# Designing a nanobody against an AraC-type DNA-binding protein from Pantoea

Target sequence: MVDSQKIIEGLTDWINLRLSEPLTIDKIAHRSGYTKWHLQRMFRRVKGTTLIAYIRNQRLEKAYAELLQTADSLSTVAQRNGFNSPESFSRAFTQRFILTPTEFRRIHNSAD

Starting nanobody sequence: EVQLVESGGGLVQAGGSLRLSCVASGITLGNDGLAWYRQPPGNERDWVATIIGDFTVYADSVKGRFTVSRDNAKNTLYLQMNSLEPEDTATYYCWDIRRKIWGQGTLVTVSS

The target is an AraC-type DNA-binding domain-containing protein from an unclassified Pantoea. The site is mostly helical: target Y64, A65, L68, F97, L99, F104 and I107 offer a largely hydrophobic surface, alongside polar E61, Q69 and R96. The starting nanobody meets it with CDR2, CDR3 and framework residues W47 and D60.

All structures and binding changes here come from a computational model, not from measurement. Numbering is sequential along each chain, and substitutions are always in the binder.

## I52W/R98A/K100R

Problem: What does I52W in CDR2 do together with R98A/K100R in CDR3?

Solution: The variant is predicted to bind much more tightly, and all three substitutions are kept. Binder I52 touches target F97, while the larger W52 also reaches target I98. Neither R98 nor K100 of the binder has a steady partner, but A98 grazes target I98 and R100 forms a salt bridge with target E103. Binder F55 also gains target Y64. Broader packing and charge pairing may both help, but their shares cannot be separated.

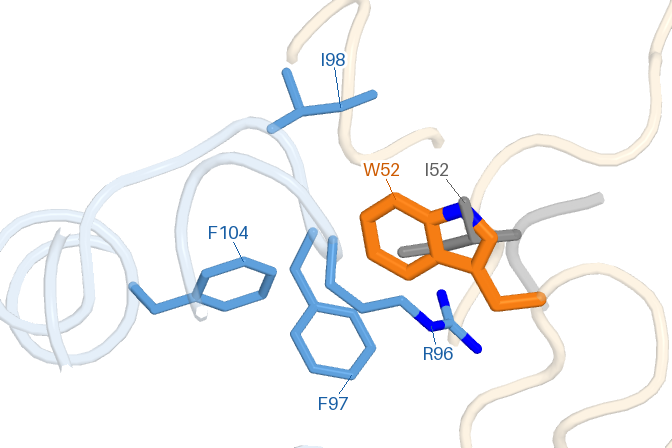
I52W, with the old side chain gray, the new one orange, and target R96, F97, I98 and F104 blue. Only one of the repeated predictions is pictured each time, with dashes for its possible hydrogen bonds; the text counts only contacts that most of the models share.

## T50I/A59G/I97V

Problem: How does the design respond to T50I/A59G/I97V?

Solution: Computed binding goes down sharply, with no reliable placement of the binder. In the best design so far, T50 hydrogen-bonds to target Y64, A59 brushes target Q69, and I97 rests against target F104. Isoleucine lacks threonine's hydroxyl and the other substitutions remove carbon, so any of them could contribute.

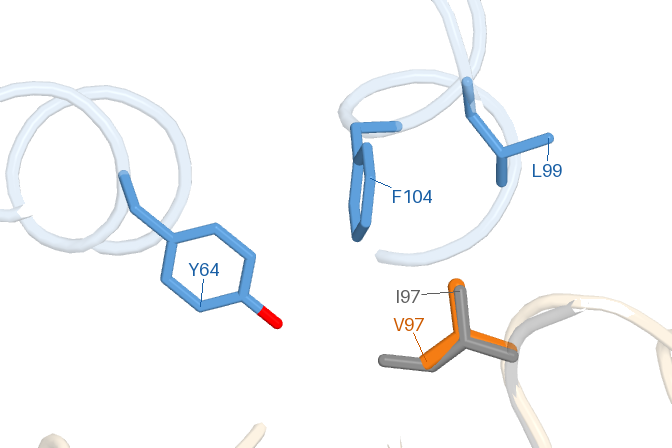
I97V overlaid on the earlier pose, near target Y64, L99 and F104.

## G30S

Problem: What follows from G30S in CDR1?

Solution: It comes out ahead in the prediction and is carried forward. Neither glycine nor serine steadily touches the target. Elsewhere, binder W95 gains contact with target F104, and binder Y37 loses a hydrogen bond to target H108. Serine may restrict the loop's flexibility, but the contacts do not clearly explain the gain.

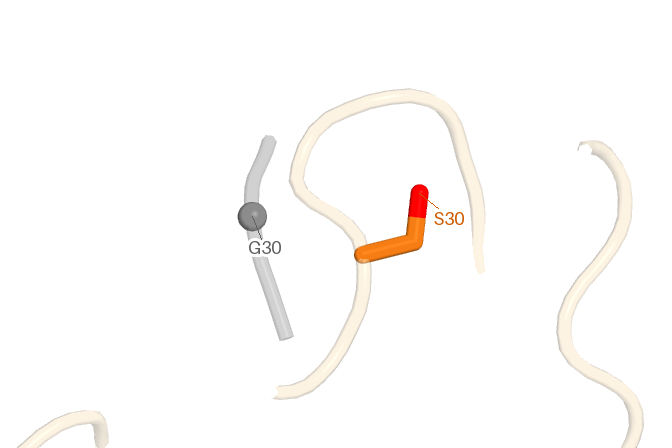
G30S, with no target residue close enough to draw.

## W52F

Problem: How does W52F, a smaller aromatic, compare?

Solution: The variant is predicted to bind more weakly, so W52 stays. F52 still touches target F97 and I98 and adds a backbone hydrogen bond to target R96, while binder R45 gains one to the backbone of target A111. These additions do not explain a loss; perhaps tryptophan's broader ring covers the hydrophobic patch better.

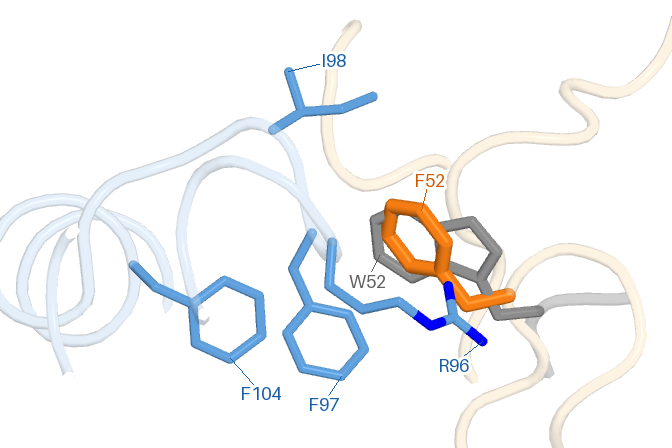
W52F beside target R96, F97, I98 and F104.

## F55Y

Problem: What happens when F55Y adds a hydroxyl to this CDR2 ring?

Solution: It is predicted to weaken binding greatly. Binder F55 lies against target E61, Y64 and F97, whereas the tyrosine variant cannot be placed with confidence. The hydroxyl may crowd this spot or be buried without a partner.

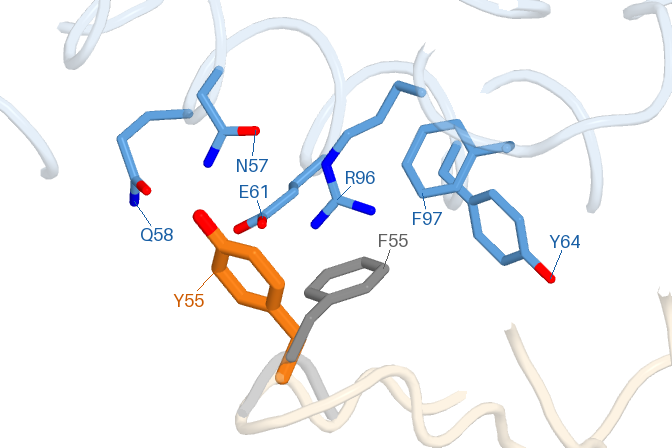
F55Y overlaid on the earlier pose, among target N57, Q58, E61, Y64, R96 and F97.

## I97R

Problem: What is the effect of I97R in CDR3?

Solution: The variant falls far behind in the prediction, and its bound arrangement is uncertain. Binder I97 nestles against target L99 and F104, nonpolar neighbours that probably cannot compensate for burying a long, charged side chain.

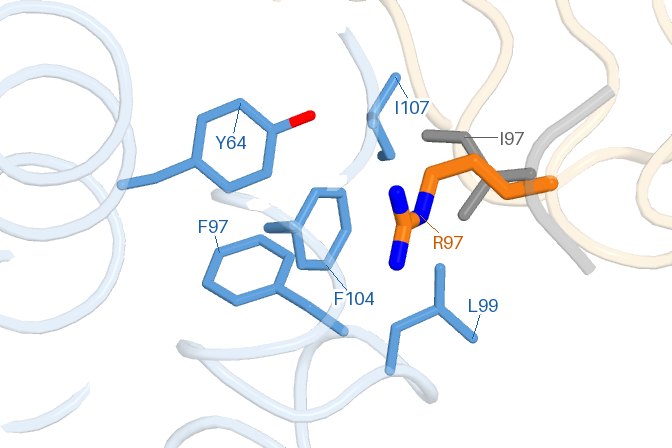
I97R overlaid on the earlier pose, near target Y64, F97, L99, F104 and I107.

## W52Y/A59S/A98T

Problem: W52Y/A59S/A98T introduces a hydroxyl at each position. How does it fare?

Solution: Computed binding drops steeply, and no dependable interface emerges. Beforehand, binder W52 covers target F97 and I98, while the two alanines lightly touch target Q69 and I98. A smaller ring at 52 may cost something, as W52F suggests, but added polarity at any of these positions could also matter.

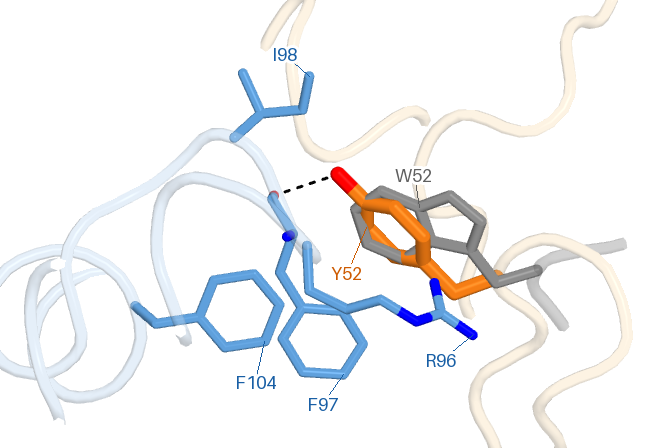
W52Y beside target R96, F97, I98 and F104.

## V57P

Problem: What does V57P, a proline in CDR2, change?

Solution: Computed binding goes up, making this the best design so far. Proline keeps valine's contact with target Y64, and binder R100 gains contact with target L99. Proline sits well against aromatic rings and restricts the backbone, so it may hold CDR2 in a suitable shape.

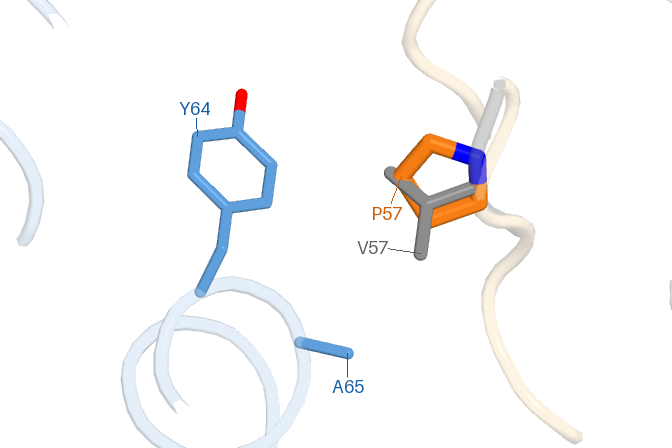
V57P beside target Y64 and A65.

## T50R/Y58N/A59G

Problem: Where does T50R/Y58N/A59G, all in CDR2, leave the design?

Solution: It comes out far behind in the prediction, without a trustworthy pose. Binder T50 both touches and hydrogen-bonds to target Y64, and arginine may be too long for that role. Binder Y58 and A59 only skim target Q69 but could support the loop's shape, so the cause remains open.

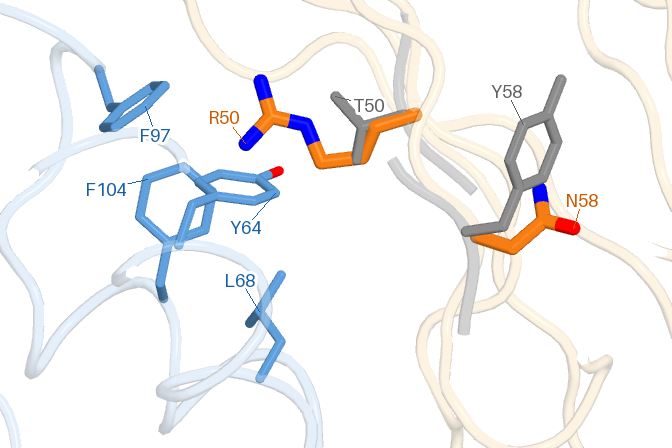
T50R/Y58N overlaid on the earlier pose, near target Y64, L68, F97 and F104.

## W52D/F55R/R100M

Problem: What happens when W52D/F55R/R100M redistributes charge?

Solution: The variant is predicted to bind far more weakly, and its position on the target is unresolved. Charges replace both rings that meet target F97, and methionine cannot make binder R100's salt bridge to target E103. Each is a plausible cost, though none is isolated.

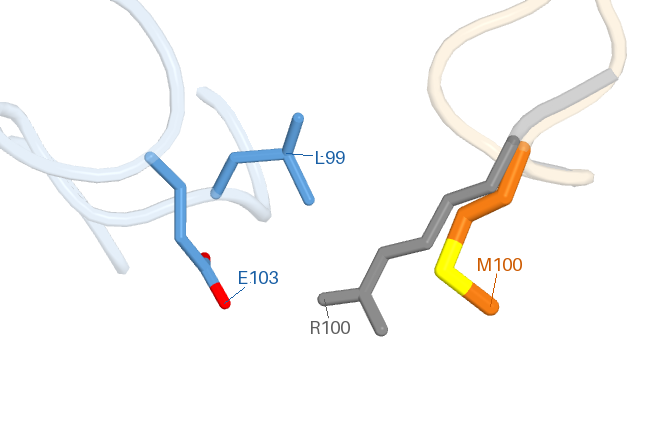
R100M overlaid on the earlier pose, near target L99 and E103.

## F55V

Problem: How does F55V, which keeps the position hydrophobic, perform?

Solution: Computed binding goes down by a wide margin, leaving no credible pose. Short, branched valine probably cannot span target E61, Y64 and F97 as phenylalanine does. Hydrophobicity alone seems insufficient here.

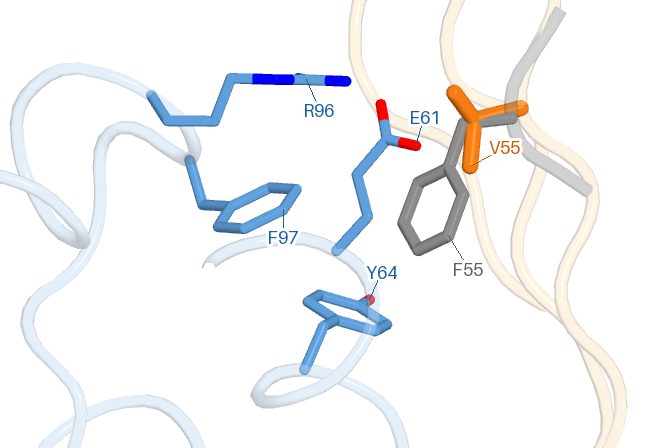
F55V overlaid on the earlier pose, near target E61, Y64, R96 and F97.

## F55N/Y58W/W95N

Problem: What results from exchanging three aromatics through F55N/Y58W/W95N?

Solution: The combination is predicted to weaken binding severely, and its contacts cannot be assigned. Small, polar asparagines replace binder F55, next to target Y64 and F97, and binder W95, next to target L99 and I107. Lost hydrophobic coverage is a likely reason, although the larger ring at 58, near target Q69, may contribute.

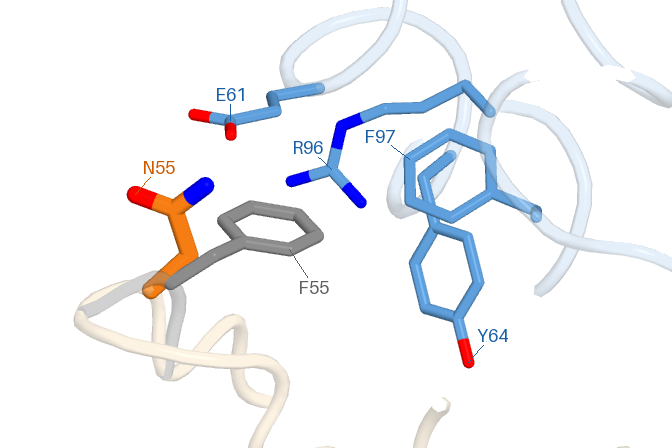
F55N overlaid on the earlier pose, near target E61, Y64, R96 and F97.

## S30G/P57V/R100K

Problem: What if S30G/P57V/R100K restores three starting residues?

Solution: The variant is predicted to bind much more weakly. Binder position 30 still has no steady partner, and 57 still meets target Y64. Binder K100 touches target I107, replacing R100's contact with target L99 and salt bridge to E103. Binder D32 loses target I98, and binder Y37 and W102 lose target I107, with Y37 gaining target H108. The result agrees with the earlier gains from S30 and P57 but does not isolate arginine's share.

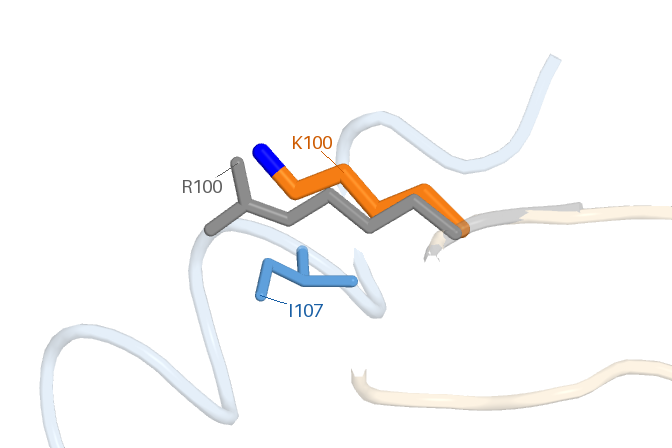
R100K near target I107, with the old binder overlaid on the new pose.

## F55K

Problem: F55K puts a positive charge near target E61. What follows?

Solution: Computed binding falls heavily, and the binder has no well-defined placement. Lysine could in principle pair with the glutamate, but it lacks the flat ring that seems to suit target Y64 and F97.

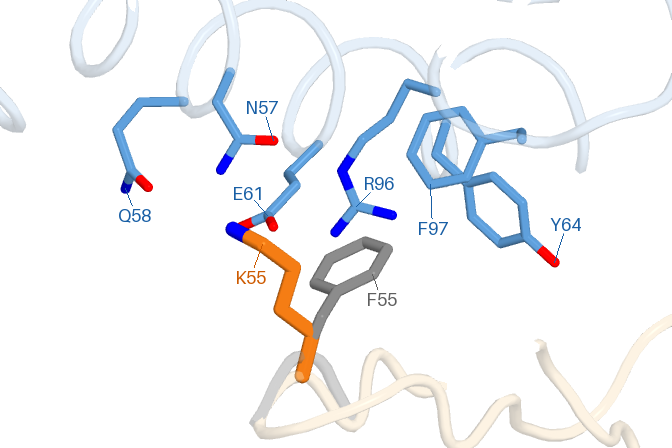
F55K overlaid on the earlier pose, among target N57, Q58, E61, Y64, R96 and F97.

## F55N/Y58D/R100K

Problem: How does F55N/Y58D/R100K compare with the best design so far?

Solution: It lands far behind in the prediction, with no convincing complex. It removes the F55 ring from beside target Y64 and F97, puts an acid where binder Y58 grazes target Q69, and shortens the partner of target E103. Single substitutions at 55 suggest that losing phenylalanine could suffice, but the others may add to the loss.

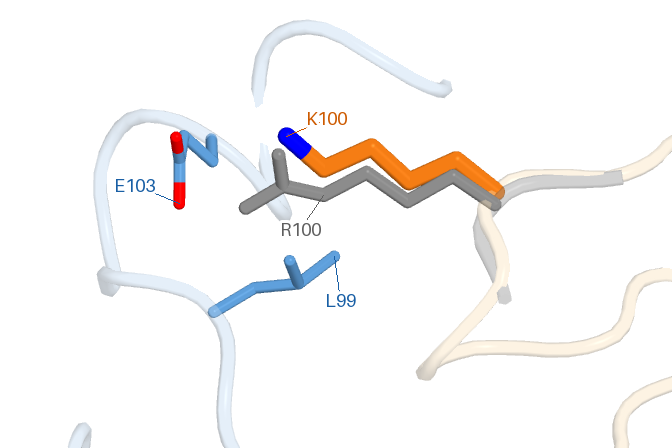
R100K overlaid on the earlier pose, near target L99 and E103.

## F55D

Problem: What does a negative charge do in F55D?

Solution: The variant is predicted to bind far more weakly and lacks a reliable pose. Aspartate probably gives up the ring's packing against target Y64 and F97, and it may also repel target E61.

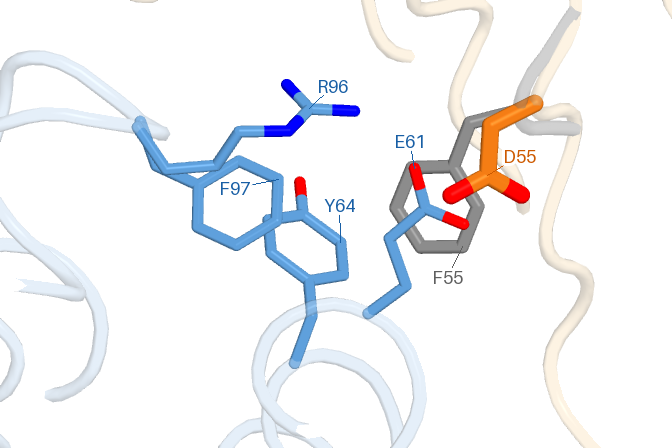
F55D overlaid on the earlier pose, near target E61, Y64, R96 and F97.

## A59V

Problem: What comes of the added bulk in A59V?

Solution: Computed binding is about unchanged, so A59 stays. Valine makes fuller contact with target Q69 than alanine does, but extra nonpolar surface against this polar residue apparently adds little.

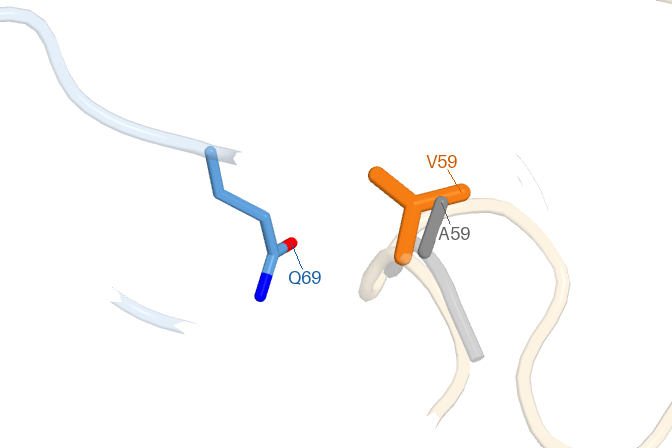
A59V beside target Q69.

## The design carrying G30S/I52W/V57P/R98A/K100R

The overall best design is predicted to bind much more tightly than the start, with a confidently modelled interface.

Final sequence: EVQLVESGGGLVQAGGSLRLSCVASGITLSNDGLAWYRQPPGNERDWVATIWGDFTPYADSVKGRFTVSRDNAKNTLYLQMNSLEPEDTATYYCWDIARRIWGQGTLVTVSS

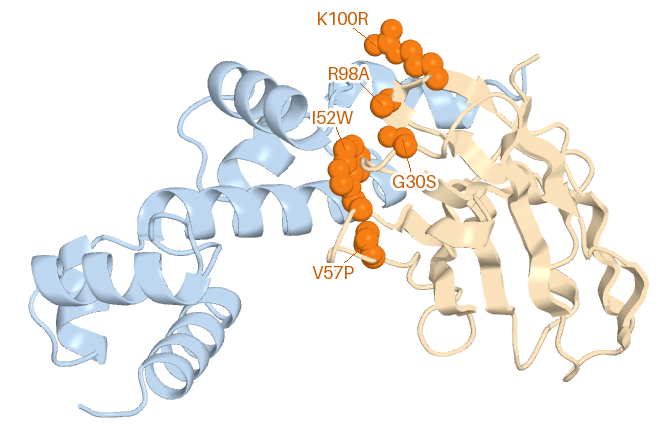
The final complex, with the target pale blue, the binder pale orange, and side chains that differ from the start as orange spheres.

## What this target wants from a binder

The predictions favor closely fitted hydrophobic side chains. Binder position 55, against target E61, Y64 and F97, prefers phenylalanine to every replacement tried, even tyrosine. At binder 52, tryptophan does better than phenylalanine over target F97 and I98. Proline at 57 suits target Y64, isoleucine at 97 suits target L99 and F104, and serine is favored at 30 without steady contact.

Binder W47 spans target Y64, A65, L68 and Q69 but is never varied. Binder T50 hydrogen-bonds to target Y64, W95 covers target L99 and I107, and R100 pairs with target E103. These look worth keeping, though they change only in combinations.

The predictions argue against charge at binder 55 or 97, against shrinking the aromatics at 52 and 55, and against assuming that an added contact means tighter binding.